Researcher: The target is an HPF/RaiA family ribosome-associated protein from Streptomycetaceae. The site lies mainly along a helix, with adjoining loops, and the binder is a nanobody.

Target sequence: MSLRTRPGTEITVTTRGEVTLAAPDYARTKLLAVLERLDEPVLAARVKLTQEPRHSVTKPSTAQATIDLNGRPVRAHVAAATMQEAVDLLQERLRGRIARVRGHRNHGRHAERLGVGQDHRPQRRE

Starting nanobody: EVQLVESGGGLVQAGGSLRLSCVASGITLSNRVIAWYRQPPGNERDWVATIYQSTTFYADSVKGRFTVSRDNAKNTLYLQMNSLEPEDTATYYCWDYRNKIWGQGTLVTVSS

Modelled complex:
């Protein structure tokens, strides 16, 4: 019997607008990195990437995710100037929300603010 | 202590090939999300490729030319780079998402 299944769960990515061909796979990468640390079943993982026309808004790239963490939905929604930034922010937001949901079992709760000042993370800057 | 050590970089002519290695110690690479990134001179680090279990993902700019693989017995990640272009010139890093660590990097220079 498997104790904790690492994601064999397919991460479903949908897109709207002119999203680059690699963006879905980049999103899968970043979400897999979140999910690989979990020791609970992930029953579903869905991501929606939306690209608004350039110069129509300040933050035209959005990323949304819903993760079914053993029957408990965890959601995040972010926007940024580029799709890569949006996906990076989505990853960090999900990490924080998953930590809160898991910490809630011990009655503890805290927000994790990783997006600010974390642009220096390895996927972007030194 | 966890360490990632890249090697295999060097000077290569456009159209050539090169294989990079990333040897891990202190962790086992199996069942981890591990990626290659590259930093062109004067630019930010860009995602190149990822491997998790038997699944691989690639950036648009390298798809079809680069192949990532893993040898679990040697605890080593590889990046096979074919049809190299001057735009591939960069320092290449491997990245472990779980421990949030980089290797030291290995420089690839592609000349015309």
């Amino acid at each position: 019997m498997s104790l904790r299944t690492r994601p064999g769960t397919e991460i479903t990515v949908t897109t709207r607008g002119e999203v680059t061909l690699a963006a879905p796979d980049y999103a899968r990468t970043k979400l897999l990195a979140v999910l690989e640390r979990l020791d609970e079943p992930v029953l579903a993982a869905r991501v929606k990437l939306t690209q608004e026309p350039r110069h129509s808004v300040t933050k035209p790239s959005t990323a949304q995710a819903t993760i079914d963490l053993n029957g408990r939905p965890v959601r995040a929604h972010v926007a940024a100037a580029t799709m890569q930034e949006a996906v990076d922010l989505l990853q960090e937001r999900l990490r924080g929300r998953i930590a809160r949901v898991r910490g809630h079992r011990n009655h503890g709760r805290h927000a994790e603010r990783l997006g600010v000042g974390q642009d220096h993370r390895p996927q972007r800057r030194e | 202590e966890v360490q990632l050590v890249e090697s295999g970089g060097g000077l290569v002519q456009a159209g050539g090939s090169l294989r990079l290695s990333c040897v891990a110690s202190g962790i086992t690479l199996s069942n981890r999300v591990i990626a290659w990134y590259r930093q062109p001179p004067g630019n930010e680090r860009d995602w190149v490729a990822t491997i998790y279990q038997s699944t691989t993902f690639y950036a648009d700019s390298v798809k079809g030319r680069f192949t990532v693989s893993r040898d679990n017995a040697k605890n080593t990640l590889y990046l096979q780079m074919n049809s190299l272009e001057p735009e591939d010139t960069a320092t290449y890093y491997c990245w472990d998402y779980r421990n949030k660590i980089w290797g030291q990097g290995t420089l690839v220079t592609v000349s015309s």

How do they meet?

Modeller: All structures and binding outcomes here are computed, not measured. Numbering runs sequentially along each chain, without an antibody scheme. The nanobody's Val33 in CDR1, framework Trp47, Thr50, Tyr52 and Phe57 in CDR2, and Tyr97 in CDR3 cover the target helix from Asp25 to Glu36. Binder Arg98 forms a salt bridge with target Glu36.

Researcher: Each variant builds on the best design so far, the parent sequence. What does p.Phe57Tyr + p.Tyr58Met + p.Lys100Trp do?

Modeller: It is predicted to bind worse. In the parent, Phe57 rests against target Asp25, Arg28 and Leu32, Tyr58 grazes Ala22, and CDR3 Lys100 sits near the target's like-charged Arg95 and Arg121. Removing that charge could ease repulsion, but the variant has no reliable pose, and the edits' effects cannot be separated.

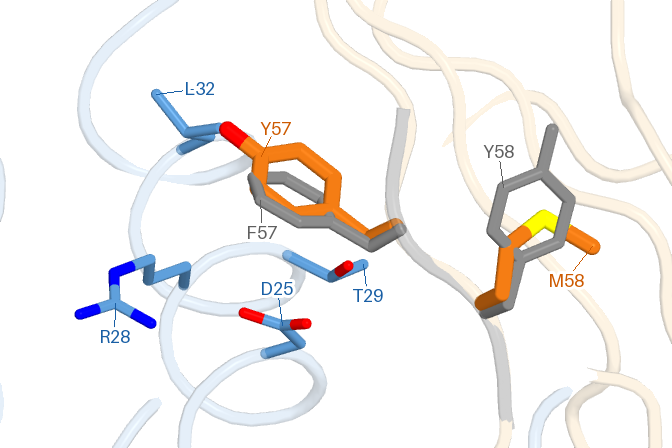
Edits p.Phe57Tyr + p.Tyr58Met are overlaid on the parent pose near target Asp25, Arg28 and Leu32, with old side chains gray, new ones orange and target residues blue. Each close-up shows one of several predicted models, with close polar atoms joined by dashes; only those that persist from model to model count as bonds in the text.

Researcher: What about p.Arg32Lys in CDR1?

Modeller: Predicted binding is weaker. Arg32 only brushes target Glu36, yet with lysine the nanobody cannot be placed confidently. Both are positive, so arginine's shape or hydrogen bonding may matter.

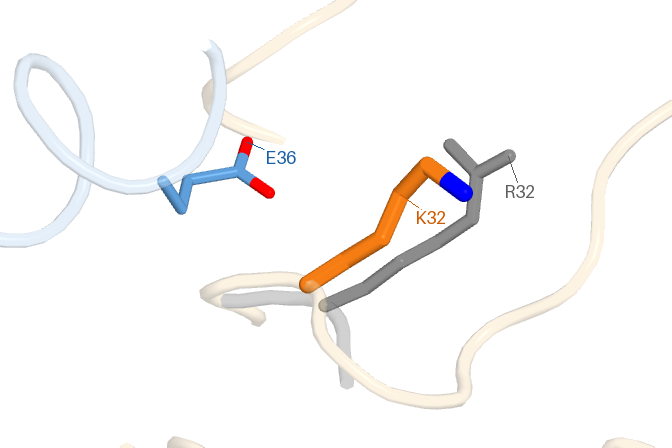
Edit p.Arg32Lys is shown beside target Glu36.

Researcher: And p.Phe57Tyr alone?

Modeller: It is predicted to be beneficial and enters the parent sequence. The ring still lies against target Asp25, Arg28 and Leu32, where a hydroxyl may suit the partly charged surface. The pose shifts, bringing binder Tyr52 against target Glu36, though also putting binder Arg98 near positive target Arg37.

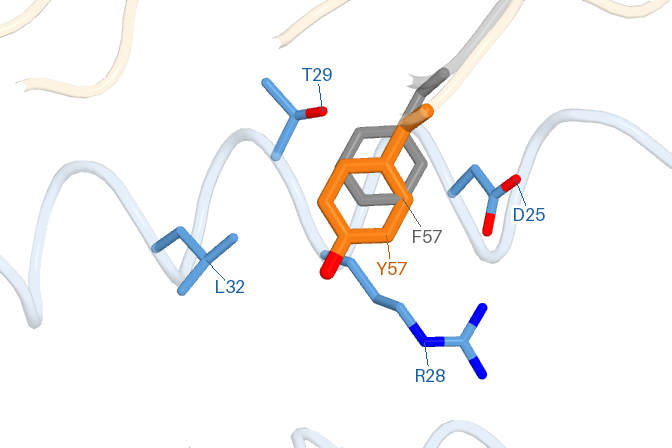
Edit p.Phe57Tyr appears with target Asp25, Arg28, Thr29 and Leu32.

Researcher: How does p.Tyr58Asp + p.Tyr97Leu fare?

Modeller: It scores far below the parent sequence, with no dependable pose. Tyr58 lightly touches target Asp25, which could repel an aspartate. Tyr97 covers target Thr29 and Ala33, where leucine may replace a flat ring poorly. Either edit could be responsible.

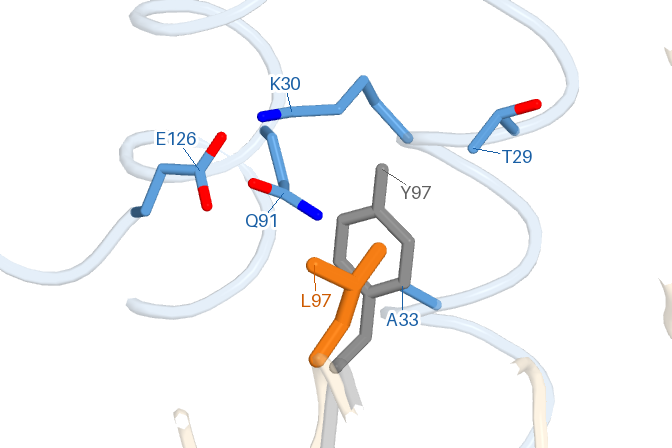
Edit p.Tyr97Leu is overlaid on the parent pose near target Thr29, Lys30 and Ala33.

Researcher: What happens with p.Tyr52Arg + p.Tyr57Trp + p.Tyr97Phe?

Modeller: Predicted binding is much weaker. Each tyrosine lies on the target helix: Tyr52 on Leu32 and Glu36, Tyr57 on Asp25, Arg28 and Leu32, and Tyr97 on Thr29 and Ala33. Added charge, extra bulk or a missing hydroxyl might spoil the fit, but no trustworthy pose shows which.

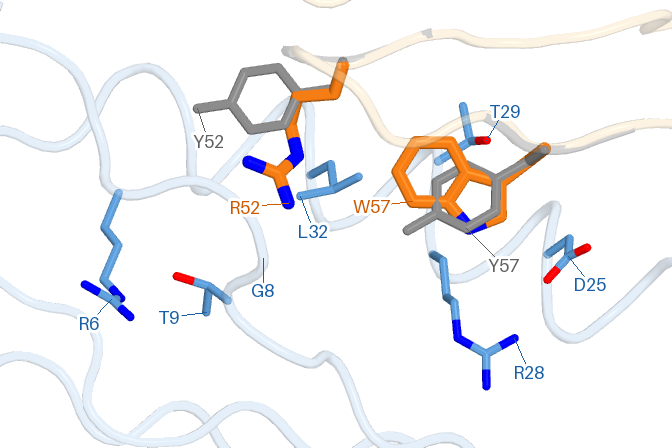
Edits p.Tyr52Arg + p.Tyr57Trp are overlaid on the parent pose near target Arg6, Asp25, Arg28 and Leu32.

Researcher: And p.Thr55Ile in CDR2?

Modeller: It is predicted to be strongly deleterious. Neither side chain keeps a steady hold on the target. Elsewhere, binder Arg98 loses its packing against target Arg37, but the local contacts do not explain the drop.

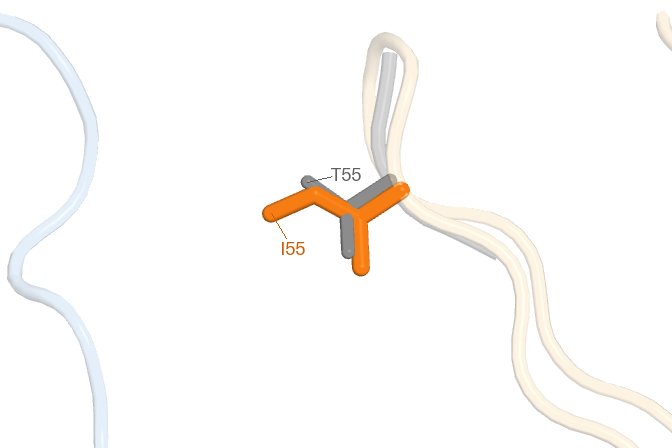
Edit p.Thr55Ile is shown with no target residue close enough to draw.

Researcher: What does p.Asn31Arg + p.Arg32Lys do?

Modeller: The pair is predicted to diminish binding greatly. Both original CDR1 residues skim target Glu36. More positive charge might seem suitable beside a glutamate, but no reliable pose emerges, and the lysine edit is already unfavorable alone in an earlier parent.

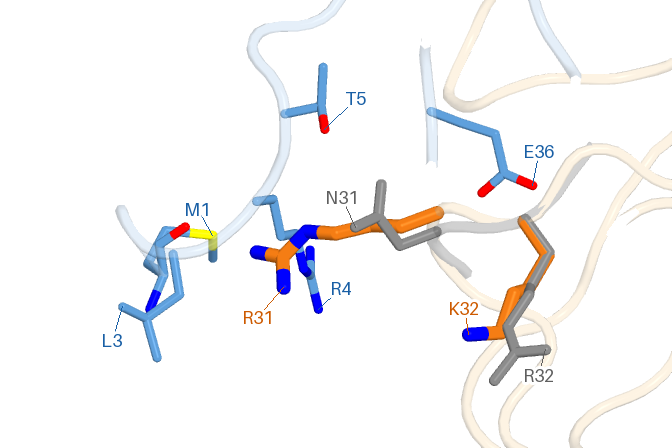
Edits p.Asn31Arg + p.Arg32Lys are overlaid on the parent pose near target Arg4, Thr5 and Glu36.

Researcher: And p.Arg32Lys + p.Gln53Gly?

Modeller: This variant is predicted to bind far worse, and its placement is uncertain. In the parent, Arg32 grazes target Glu36, and CDR2 Gln53 grazes target Thr5 and Arg6. Glycine may loosen CDR2, although its effect is entangled with the lysine's.

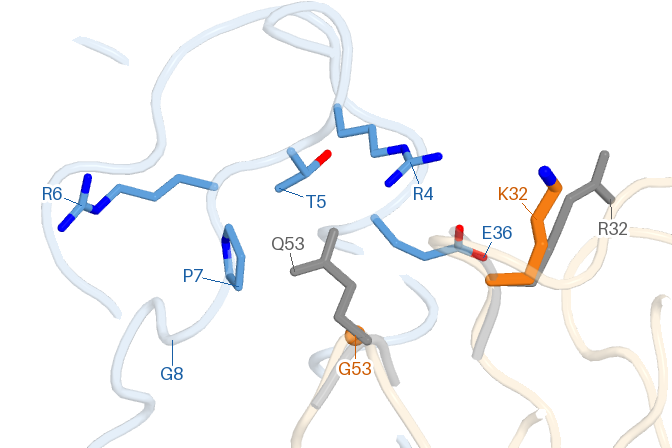
Edits p.Arg32Lys + p.Gln53Gly are overlaid on the parent pose near target Thr5, Arg6 and Glu36.

Researcher: How about p.Arg32Lys + p.Tyr58Trp + p.Arg98Asp?

Modeller: It scores far below the parent sequence. Arg98 makes a salt bridge with target Glu36, hydrogen-bonds to its backbone and leans on Arg37. Aspartate would probably repel Glu36. The other edits alter light contacts with target Glu36 and Asp25, and without a credible pose the cause stays open.

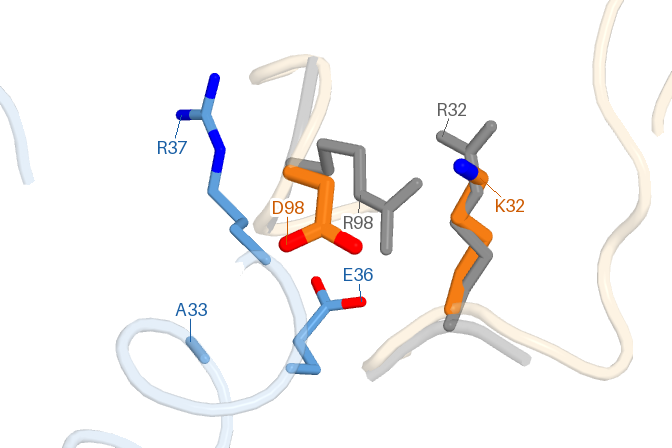
Edits p.Arg32Lys + p.Arg98Asp are overlaid on the parent pose near target Ala33, Glu36 and Arg37.

Researcher: What of p.Tyr57Ile + p.Tyr58Lys + p.Tyr97Phe?

Modeller: Much weaker binding is predicted, with no settled pose. Lys58 could in principle pair with target Asp25, but the variant also gives up the ring lying on target Arg28 and Leu32 and alters the one over Thr29 and Ala33.

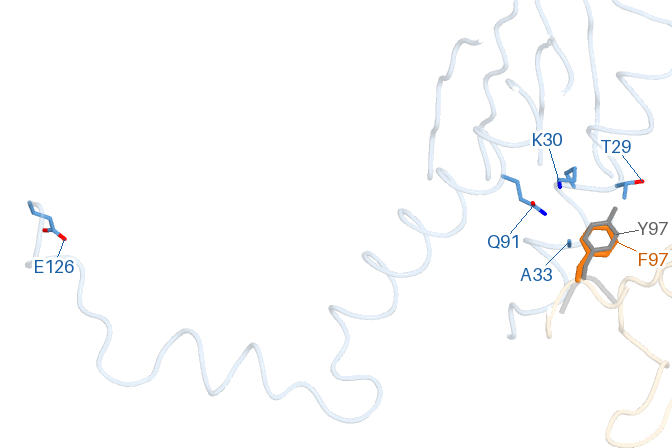
Edit p.Tyr97Phe from this combination appears with target Thr29, Lys30 and Ala33.

Researcher: And p.Tyr97Phe by itself?

Modeller: It is predicted to be strongly deleterious. Phenylalanine keeps the ring that covers target Thr29 and Ala33, yet the pose becomes unreliable. The hydroxyl therefore seems important, though the contacts do not show why. This edit could also account for the earlier combinations containing it.

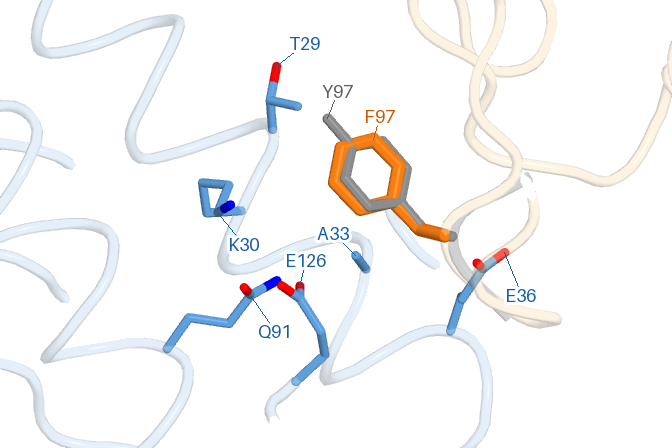
Edit p.Tyr97Phe is shown near target Thr29, Lys30, Ala33 and Glu36.

Researcher: What does p.Ser30Glu + p.Tyr57Leu + p.Lys100Asp give?

Modeller: The variant is predicted to bind far worse. In the parent, CDR1 Ser30 has no lasting target contact, Tyr57 lies on the helix, and Lys100 is near target Arg95. Aspartate might complement that arginine, but the new contacts cannot be resolved, and no edit can be singled out.

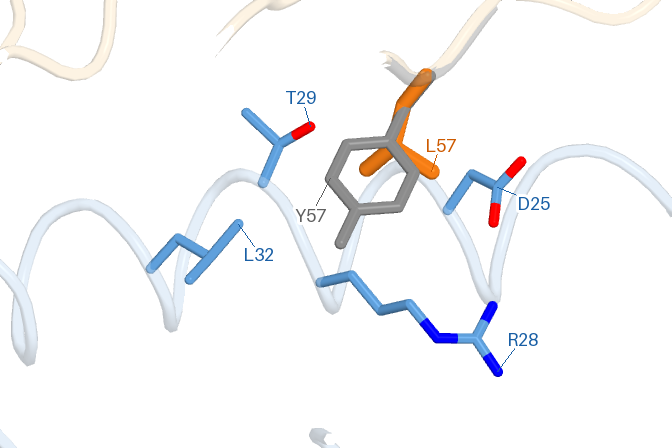
Edit p.Tyr57Leu is overlaid on the parent pose near target Asp25, Arg28 and Leu32.

Researcher: And p.Thr55Ile + p.Tyr57Leu + p.Ala59Phe?

Modeller: Together they are predicted to boost binding, and all carry forward. Ile55 now reaches target Leu32. Leu57 keeps target Asp25 and Arg28 while trading Leu32 for Thr29, and Phe59 settles on target Ala22, which alanine only grazes. Binder Asp60 loses its hydrogen bond to the Ala22 backbone, but broader nonpolar packing along CDR2 may outweigh that. Since p.Thr55Ile is unfavorable alone, its effect seems to depend on its neighbors.

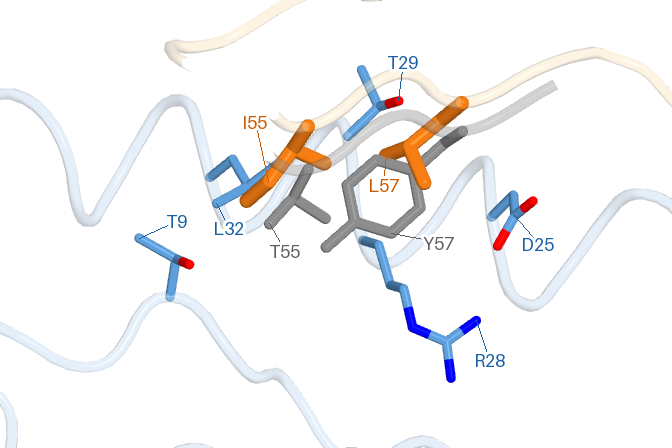
Edits p.Thr55Ile + p.Tyr57Leu appear with target Thr9, Asp25, Arg28, Thr29 and Leu32.

Researcher: How does p.Ser30Glu + p.Tyr58Asn fare?

Modeller: It scores above the parent sequence and replaces it. Where Tyr58 brushes target Asp25, Asn58 makes a backbone hydrogen bond to it. The pose shifts, and binder Lys63 loses a salt bridge to Asp25. Position 30 has no steady contact before or after, so Asn58 is the likelier contributor, though it is not isolated.

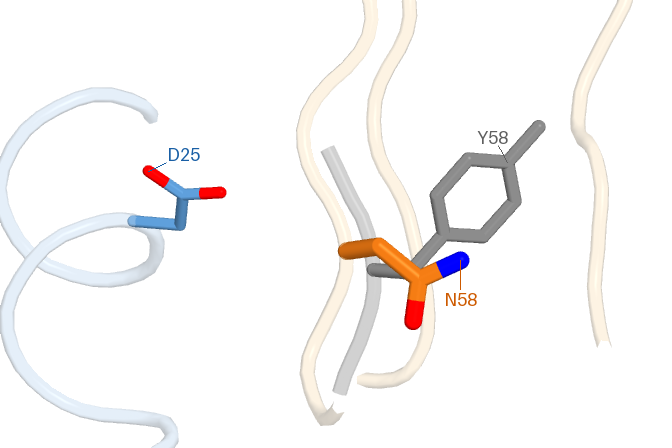
Edit p.Tyr58Asn is shown beside target Asp25.

Researcher: What about p.Val33Leu + p.Phe59Met + p.Arg98Thr?

Modeller: Predicted binding is far weaker, with no convincing pose. Val33 nestles against target Leu32, Ala33 and Glu36, with a backbone hydrogen bond to Glu36, so leucine may crowd the helix. In this parent, Phe59 only skims target Leu21 and Ala22, and Arg98 merely sits near target Arg37, but either replacement could also matter.

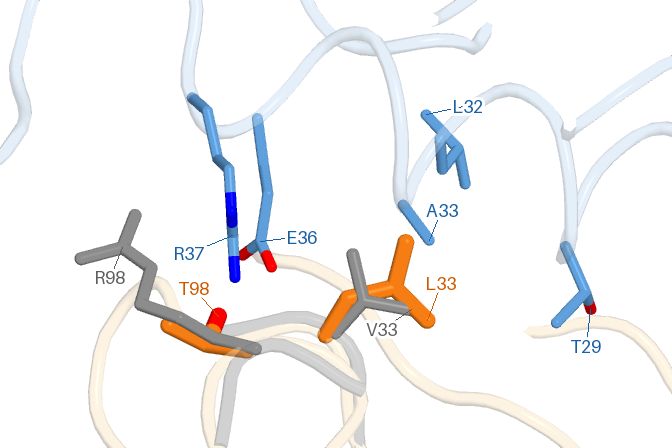
Edits p.Val33Leu + p.Arg98Thr are overlaid on the parent pose near target Leu32, Ala33, Glu36 and Arg37.

Researcher: And p.Phe59Leu?

Modeller: It is predicted to diminish binding sharply. Leucine still grazes target Ala22, but the pose moves and binder Asn58 loses its backbone hydrogen bond to target Asp25. The phenyl ring may help position CDR2 despite touching the target so lightly.

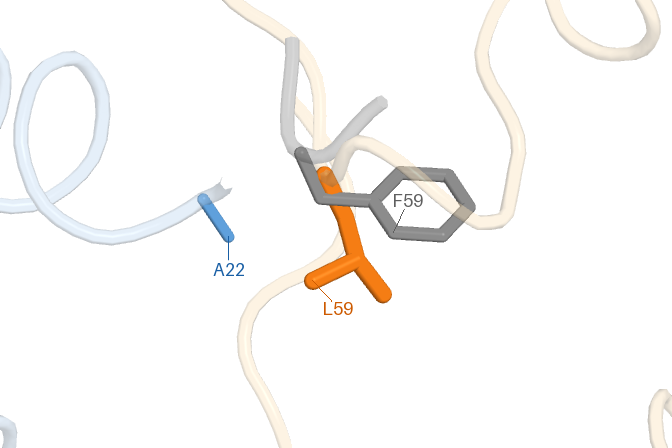
Edit p.Phe59Leu is shown beside target Ala22.

Researcher: What happens with p.Asn31Thr + p.Gln53Asn + p.Leu57Glu?

Modeller: The combination scores far below the parent sequence and cannot be placed reliably. Leu57 lies against target Asp25, Arg28 and Thr29. Glutamate could pair with the arginine, but might be repelled by the aspartate or be costly to bury. Asn31, which brushes target Ser2 and Glu36, may matter too, while Gln53 has no stable contact.

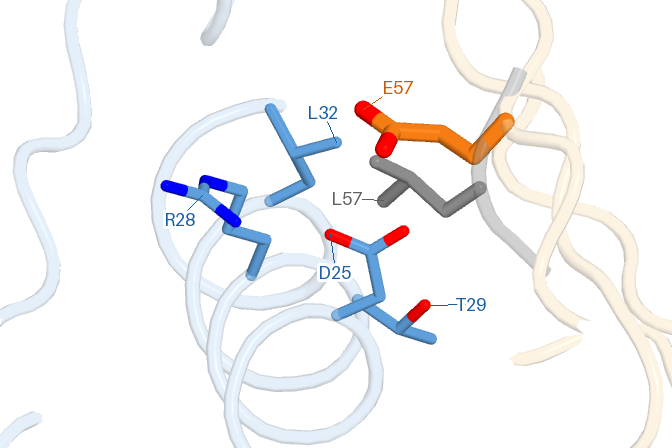
Edit p.Leu57Glu is overlaid on the parent pose near target Asp25, Arg28 and Thr29.

Researcher: And p.Gln53Asn alone?

Modeller: It is predicted to be about neutral, so the parent sequence stays. Neither amide engages the target steadily, which suggests the preceding loss involves position 31, position 57 or both.

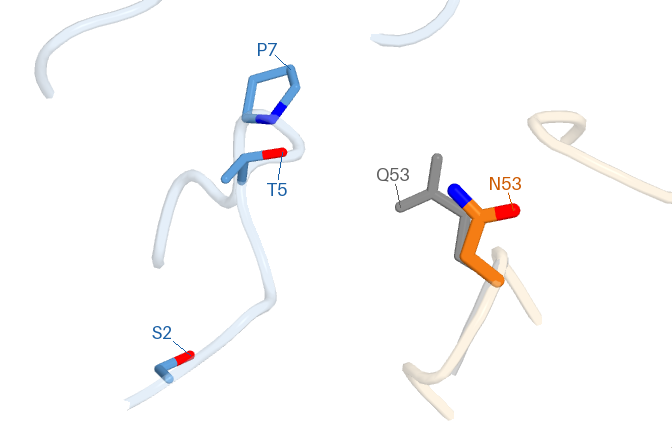
Edit p.Gln53Asn appears with target Ser2, Thr5 and Pro7.

Researcher: What does p.Val33Tyr + p.Phe59Glu + p.Arg98Asp do?

Modeller: It is predicted to bind much worse, with no dependable pose. Tyrosine may be too large for valine's place against target Leu32, Ala33 and Glu36, and glutamate replaces the ring beside nonpolar Leu21 and Ala22. Asp98 removes a like charge near target Arg37 but could introduce one near Glu36. Their shares remain unknown.

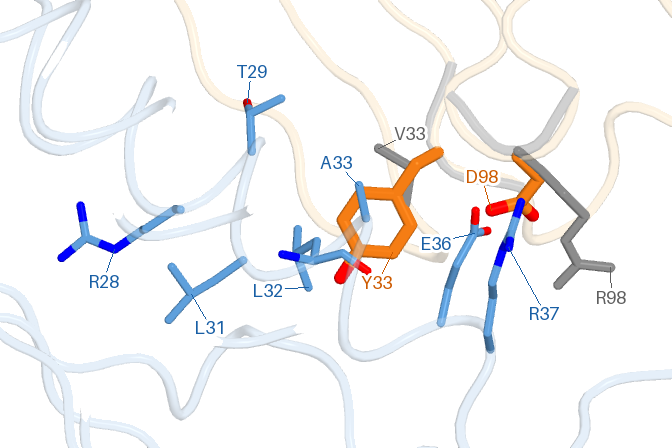
Edits p.Val33Tyr + p.Arg98Asp are overlaid on the parent pose near target Leu32, Ala33, Glu36 and Arg37.

Researcher: Which design is best overall?

Modeller: The one carrying p.Ser30Glu + p.Thr55Ile + p.Phe57Leu + p.Tyr58Asn + p.Ala59Phe. It is predicted to bind far better than the start, with a confidently modelled interface.

Final nanobody: EVQLVESGGGLVQAGGSLRLSCVASGITLENRVIAWYRQPPGNERDWVATIYQSITLNFDSVKGRFTVSRDNAKNTLYLQMNSLEPEDTATYYCWDYRNKIWGQGTLVTVSS

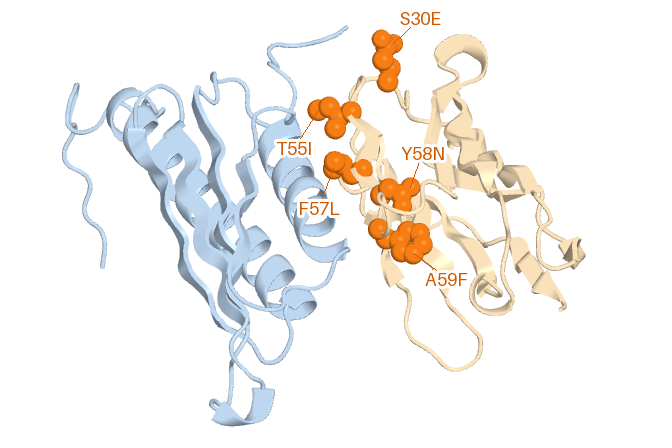
The whole final complex shows the target in pale blue and the binder in pale orange, with side chains that differ from the start as orange spheres.

Researcher: What does this target want from a binder?

Modeller: The predictions favor close, largely nonpolar coverage of its helix. Compact Val33 fits against target Leu32, Ala33 and Glu36. Aromatic rings provide breadth: Trp47 covers target Asp25, Tyr26 and Thr29, Tyr52 covers Leu32 and Glu36, and Tyr97 covers Thr29, Lys30 and Ala33. Thr50 hydrogen-bonds to target Thr29, while backbone hydrogen bonds link Val33 to target Glu36 and Asn58 to target Asp25.

In CDR2, they favor a hydrophobic set introduced together: Ile55, which ends up against target Gly8 and Thr9, Leu57 on target Asp25, Arg28 and Thr29, and Phe59 at the edge.

They disfavor even conservative swaps to Lys32, Phe97 or Leu59 in the binder, as well as Ile55 without its partners. Larger residues at 33, acids at 57 to 59 and replacements for Arg98 also look best avoided, though that evidence comes only from combined edits.